# Editing a minibinder against a HEPN domain protein

The starting design is an 81-residue minibinder, modelled with its second and third helices against a HEPN domain-containing protein from Gammaproteobacteria. All structures and binding outcomes here are computed, not measured.

Target sequence: MSSHSKLDAIGRNQSAYMLETASDYLRAAKVIWLQPNLQSVAMVNAAIAIEIILKSFLSQPTNNMRKGTVGEQYEIKKKVHLFNDIAARIDRDIYDKLNFSRYCSFFEKNKALFVESRYPYEPSSRGSFNDEAIHVGIEIFNATMRWYKETGNEDPWVKAYPDVAGGPV

Starting design: MSAIEKALAELASLQEKAKSDDEADLIATGEEFASFIDRLLELLKGASGQLEADLKDIIATGIKSYRQNQFKIDAIQKANQ

A model of the two together, with the target as the first chain:
């Protein structure tokens, strides 16, 4: 019972700027994926989006009385880039609420997708890609956005999405 | 004055208010940005064609200006801690 009220307060008070930013990267990944010979670039954008969405649960929520800068509200004190490591740090009640356990295998298998995509000339880089990361990115984005809306988040971008905030991802 | 001309004028007025360095001014301006965006979202429900496109552009710009206004508030609050 108190975990339900905690989740509602977190969703309602989140500043949506991280999610807004992730939506831009997802839209870019979708467009780039359709272009010939740009799969690694599409994957860089998808990986950035997934990282931002997962990290949004590690930031402190915007509050009415909180001290600290906007940067401190979104700052992740430990540098973490591997999807599985970020996902492991998410509050378990939130993780379960949003059904992120569905993507546990994806987060493990693709934990270093950004590094494996960004410099395709490096030997450790992937030689081929599929669009799974784009679909997972969209699904976790949509779950998070739905949670913000359902909890009554009054951020102007949340209220404007998807009509004016760049369309649906 | 058309709905678009009125919206552009209000956006410009809010953007000018957001140049303030006073915390109380910026807090009030942030509330005005949010109210402005809410009103445009209501107008958007009945809009089509060029009006719809223009409203979407103004709302998107208003959200970005709102973000900058809120960042200024946070910067001032940090400086006062």
């Amino acid at each position: 019972m108190s975990s339900h009220s905690k989740l509602d307060a977190i969703g309602r008070n989140q500043s949506a700027y991280m999610l807004e930013t992730a939506s831009d990267y997802l839209r870019a990944a979708k467009v780039i994926w359709l272009q010939p010979n740009l799969q690694s670039v599409a994957m860089v954008n998808a990986a950035i989006a997934i990282e931002i969405i997962l990290k949004s649960f590690l930031s402190q929520p915007t509050n009415n009385m909180r001290k600290g800068t906007v940067g401190e509200q979104y700052e992740i004190k430990k540098k973490v880039h591997l999807f599985n490591d970020i996902a492991a740090r998410i509050d378990r009640d939130i993780y379960d609420k949003l059904n992120f356990s569905r993507y546990c295998s994806f987060f493990e298998k693709n934990k270093a997708l950004f590094v494996e995509s960004r410099y395709p000339y490096e030997p450790s880089s992937r030689g081929s890609f599929n669009d799974e990361a784009i679909h997972v990115g969209i699904e976790i984005f949509n779950a998070t956005m739905r949670w913000y809306k359902e909890t009554g988040n009054e951020d102007p971008w949340v209220k404007a999405y998807p009509d004016v905030a760049g369309g649906p991802v | 004055m058309s709905a678009i001309e009125k919206a552009l004028a209000e956006l410009a007025s809010l953007q000018e208010k957001a140049k303030s360095d006073d915390e109380a001014d910026l807090i009030a301006t942030g509330e005005e940005f949010a109210s402005f965006i809410d009103r445009l979202l209501e107008l958007l429900k009945g809009a089509s064609g060029q009006l719809e496109a223009d409203l979407k552009d103004i709302i998107a710009t208003g959200i970005k200006s709102y973000r900058q206004n809120q960042f200024k508030i946070d910067a001032i609050q940090k400086a006062n801690q």

On binder helix 2, I37 and L41 rest on the target's P156, K159 and A160, while D38 forms a salt bridge with K159. Helix 3 runs from the target's D163 and V164, past W157, to Y17, E20 and a loop containing V70. Each step edits the working design, the best so far, and is compared with it.

## A60N, G62A and Q70E

The binder's A60 grazes target V164, its Q70 grazes target V70, and G62 makes no lasting contact. True or false: these edits strengthen predicted binding?

True, and all three are kept. N60 rests on V164 and E70 forms a salt bridge with target R66, though binder I63 leaves P156. A62 makes no contact, but alanine generally steadies a helix better than glycine. Any of the three could contribute.

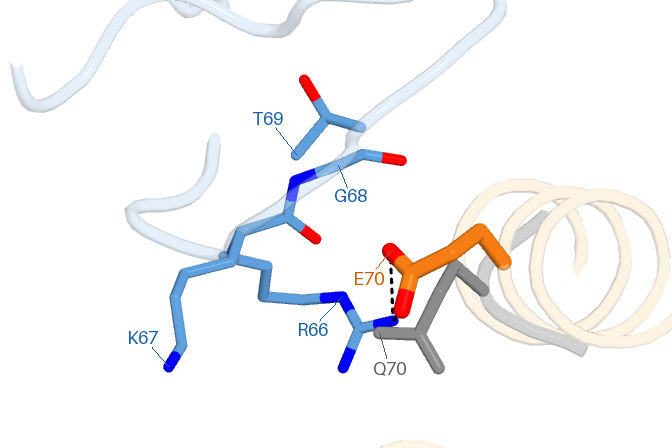
Q70E near target R66 and T69, with the old side chain gray, the new one orange and target residues blue. These views use one predicted model apiece and draw its polar contacts as dashes; only those that persist from model to model count as bonds in the text.

## R67Y

Binder R67 lies against target Y17 and forms salt bridges with E20 and D155. Would you class R67Y as affinity-enhancing, affinity-reducing or neutral?

Strongly affinity-reducing, by prediction. Tyrosine still meets Y17 and hydrogen-bonds to D155, but both salt bridges disappear. This acidic patch probably needs a positive charge.

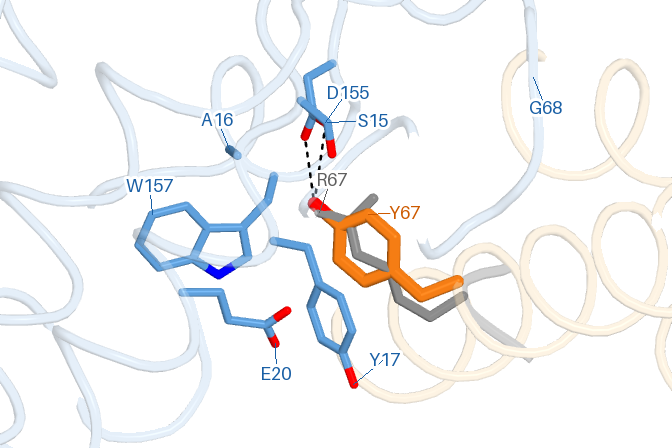
R67Y beside target Y17, E20 and D155.

## E70G and F71M

Binder E70 pairs with target R66, and F71 sits against target Y17 and V70. If the working design acquires E70G and F71M, which way does binding move?

Upward, the prediction says, so both carry forward. G70 only brushes R66, and M71 keeps Y17 but not V70. Lost contacts hardly explain a gain, although smaller or more flexible residues may let the target loop settle.

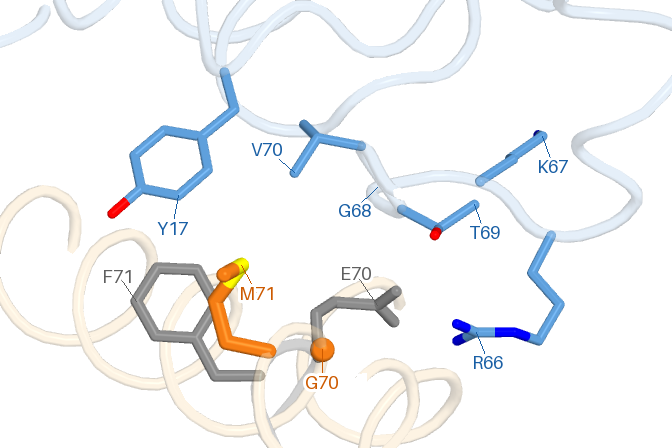
F71M and E70G near target Y17, R66 and V70.

## K56N and Q77E

Binder K56 now touches target D163 only lightly, and Q77 has no regular partner. Would K56N with Q77E hurt how the binder sticks?

Yes, it is predicted to hurt badly, and no reliable bound arrangement emerges. Removing a positive charge near acidic D163 may be responsible, but Q77E could share the blame.

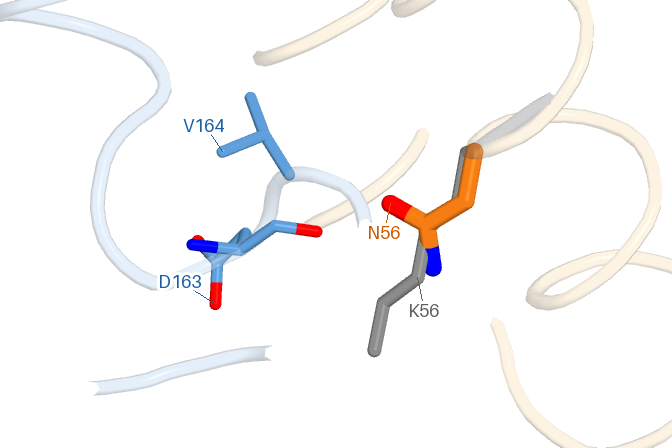
K56N near target D163 and V164, with the variant overlaid on the earlier design's pose.

## D38G

Binder D38 forms a salt bridge with target K159. Is the D38G variant a weaker or stronger partner?

Weaker, by prediction. Glycine makes no lasting contact, so the likely cost is the lost charge pair, perhaps along with a floppier helix 2.

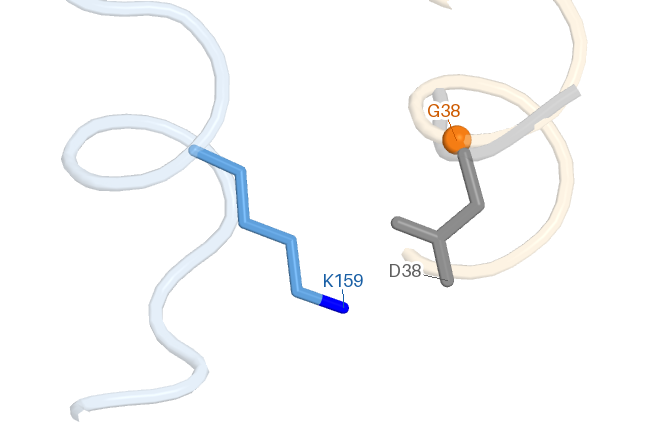
D38G beside target K159.

## K56H

Binder K56 sits at the edge of target D163. True or false: K56H strengthens binding?

False; predicted binding gets much weaker. Histidine presses against D163, and the binder shifts. A long, positive lysine probably suits this acidic spot better than a mostly neutral ring.

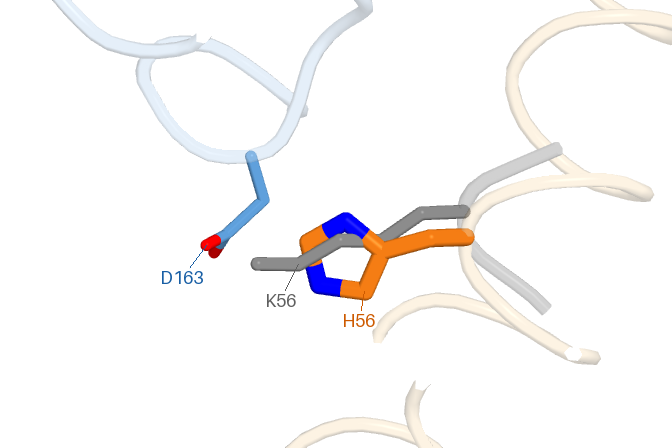
K56H beside target D163.

## D22S, G70Q and M71F

Binder D22 lies in a loop without steady target contact, G70 brushes target R66, and M71 rests on target Y17. Does this trio enhance affinity, reduce it or leave it alone?

It sharply reduces predicted affinity. Each new residue touches much what the old one did, so the contacts offer no explanation. Restoring the starting residues at 70 and 71 may undo the earlier gain, but D22S could also matter.

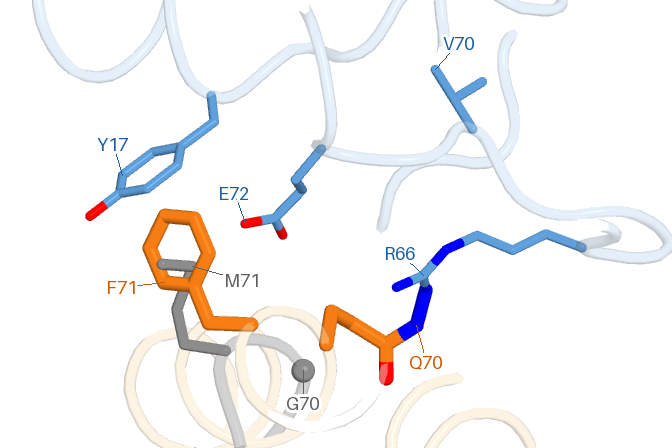
M71F and G70Q near target Y17, R66 and V70.

## Q77R

Binder Q77, on helix 3, has no consistent contact with the target. Which direction would binding take with Q77R?

Upward in the model, and R77 joins the working design. Arginine only skims target T69, too little to explain the gain. It may act indirectly, through overall charge or helix stability.

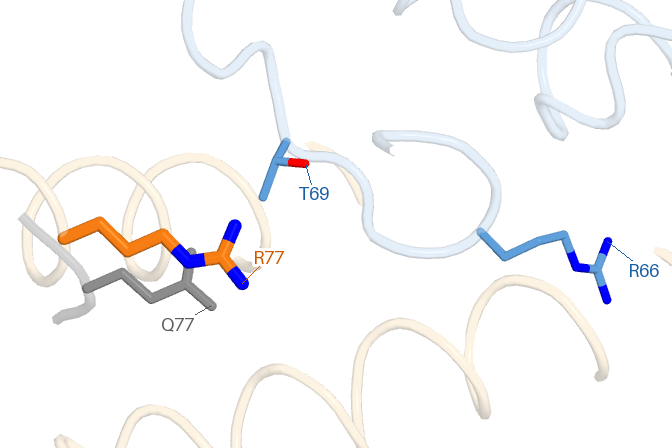
Q77R near target R66 and T69.

## E31Q, L44R and D74H

Binder E31 grazes target R66, and L44 grazes D163 and V164. Binder D74 rests on target T69 and hydrogen-bonds to the backbone of V70 and G71. Would these edits hurt binding?

Yes, severely, according to the prediction. R44 gains a salt bridge with D163, but Q31 loses contact and H74 merely brushes V70. The binder shifts, and its K56 loses hold of D163 and V164. Losing aspartate's backbone bonds is one plausible cause among several.

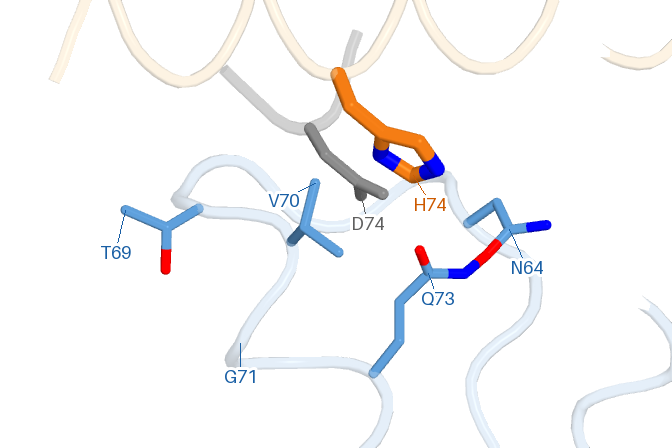
D74H beside target T69, V70 and G71.

## R67N

Binder R67 still bridges target E20 and D155 while lying against Y17. Does R67N make a weaker or stronger partner?

A far weaker one, computationally, with no dependable placement on the target. Asparagine is short and neutral, so, like tyrosine, it presumably cannot satisfy the two acids.

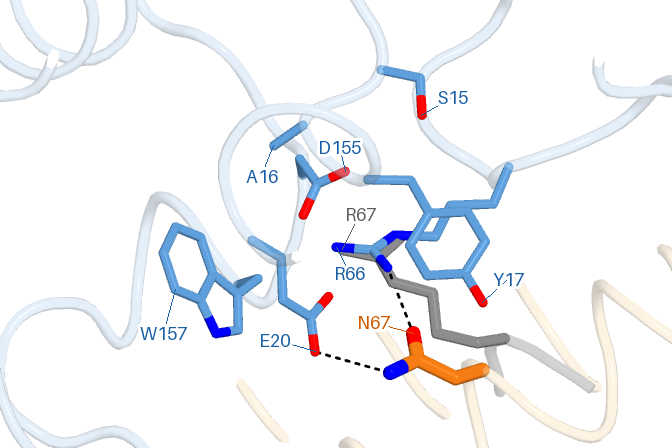
R67N near target Y17, E20 and D155.

## K56Y, I63L and R67K

Binder K56 now hydrogen-bonds to the backbone of target D163 and rests on V164. I63 sits against target W157, and R67 meets Y17, E20 and D155. True or false: these edits strengthen binding?

False; predicted binding falls steeply, and the complex cannot be modelled with confidence. Lysine keeps the charge at 67 but lacks arginine's broad hydrogen-bonding head. That may matter, though another ring at 56 or the reshaped side chain at 63 could also be the cause.

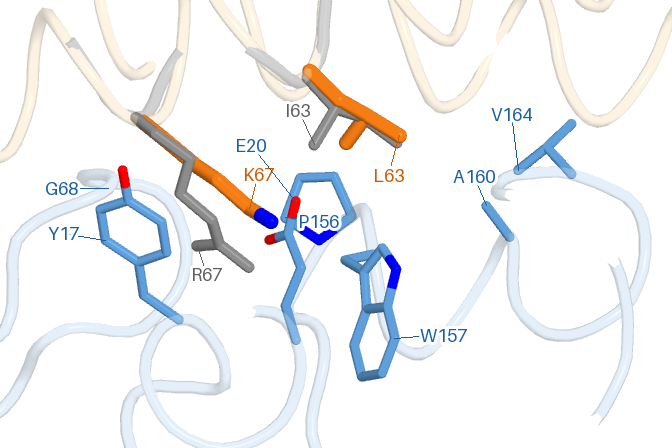
R67K and I63L near target Y17, E20 and W157, with the variant overlaid on the earlier design's pose.

## G30Q

Binder G30, on helix 2, lightly touches target R66 and K67. Is G30Q affinity-enhancing, affinity-reducing or neutral?

It is predicted to be heavily affinity-reducing. Glutamine grazes target G68, the binder moves, and its A34 and Y66 lose contacts with the target loop. Glycine probably leaves room that the loop needs.

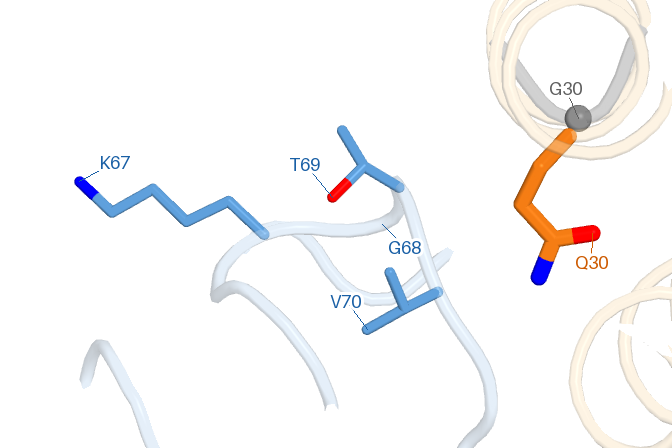
G30Q beside target K67, G68 and T69.

## G70D and D74H

Binder G70 skims target K67, G68 and T69, while D74 holds T69 and the backbone of V70 and G71. Where would binding go with both edits?

Downward, the model suggests. D70 brushes V70, and H74 hydrogen-bonds to T69 and rests on G71, but the backbone bonds vanish. Binder A34, D38 and Y66 also lose contacts with target R66. Either larger side chain might displace the loop.

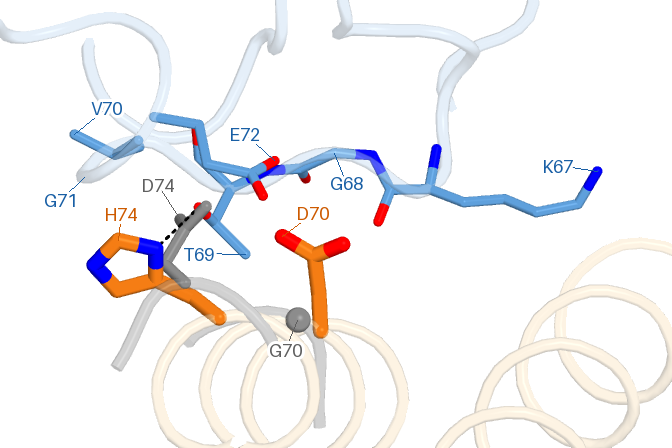
D74H and G70D along the target loop from K67 to E72.

## Y66V and M71L

Binder Y66 lies against target P156, R66, K67 and G68, hydrogen-bonding to the backbone of the last three. M71 rests on target Y17. Would Y66V with M71L hurt binding?

Yes, it is expected to hurt. Valine contacts only target V70, leucine just grazes Y17 and Q73, and the binder shifts. The missing tyrosine bonds are a likely cause, though M71L may contribute.

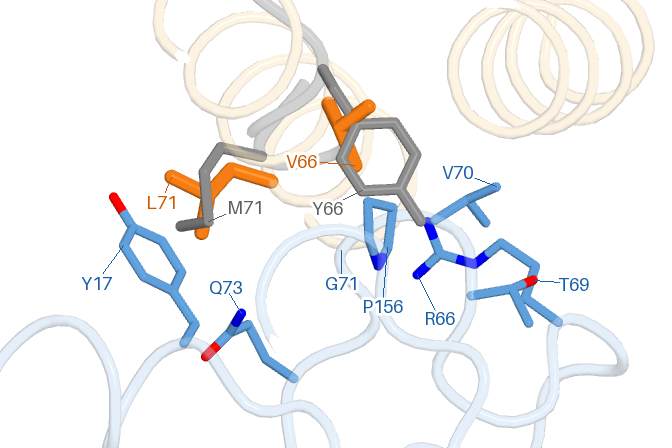
Y66V and M71L near target Y17, V70 and P156.

## Y66I

Binder Y66 spans target P156 and the R66–G68 backbone. Is the Y66I variant a weaker or stronger partner?

Much weaker, as modelled. Isoleucine keeps only P156, the binder shifts, and its A34 and D38 lose target R66. Like valine, isoleucine lacks the reach and hydroxyl that seem to secure this loop.

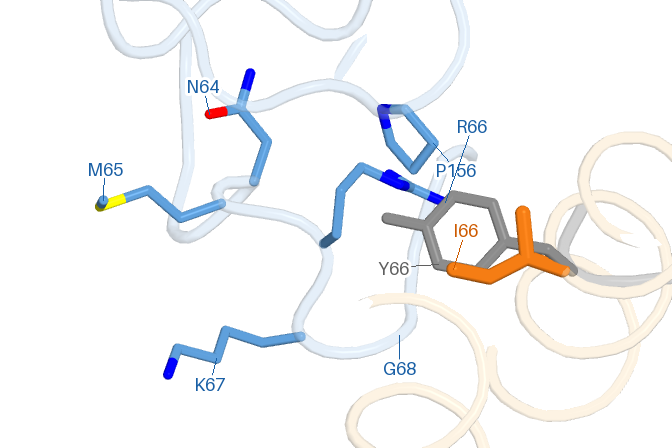
Y66I near target R66, K67, G68 and P156.

## What this target wants

The best design overall carries A60N, G62A, Q70G, F71M and Q77R. It is predicted to bind far better than the start, with a confidently modelled interface.

Final design: MSAIEKALAELASLQEKAKSDDEADLIATGEEFASFIDRLLELLKGASGQLEADLKDIINTAIKSYRQNGMKIDAIRKANQ

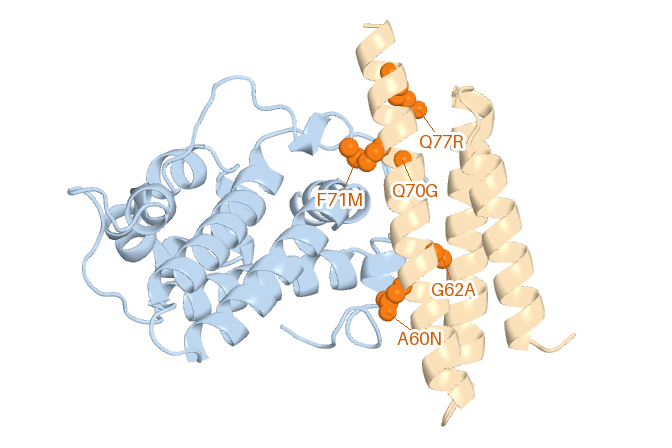
The final complex, with the target pale blue, the binder pale orange and side chains that differ from the start as orange spheres.

The predictions favor arginine at binder position 67 for target E20 and D155, aspartate at 38 for target R66 and K159, and lysine at 56 beside D163. Along the target's R66–G71 loop, they favor tyrosine at 66 and glycine at 30, along with arginine at 77 for less obvious reasons. Glycine at 70, methionine at 71, aspartate at 74 and asparagine at 60 are supported only by combined edits.

Nonpolar binder residues I37, L41, I59 and I63 cover target P156, A160, V164 and W157, though none is tested alone. The predictions argue against removing the charges at 38, 56 or 67, crowding the target loop, or trading its backbone hydrogen bonds for nonpolar contact.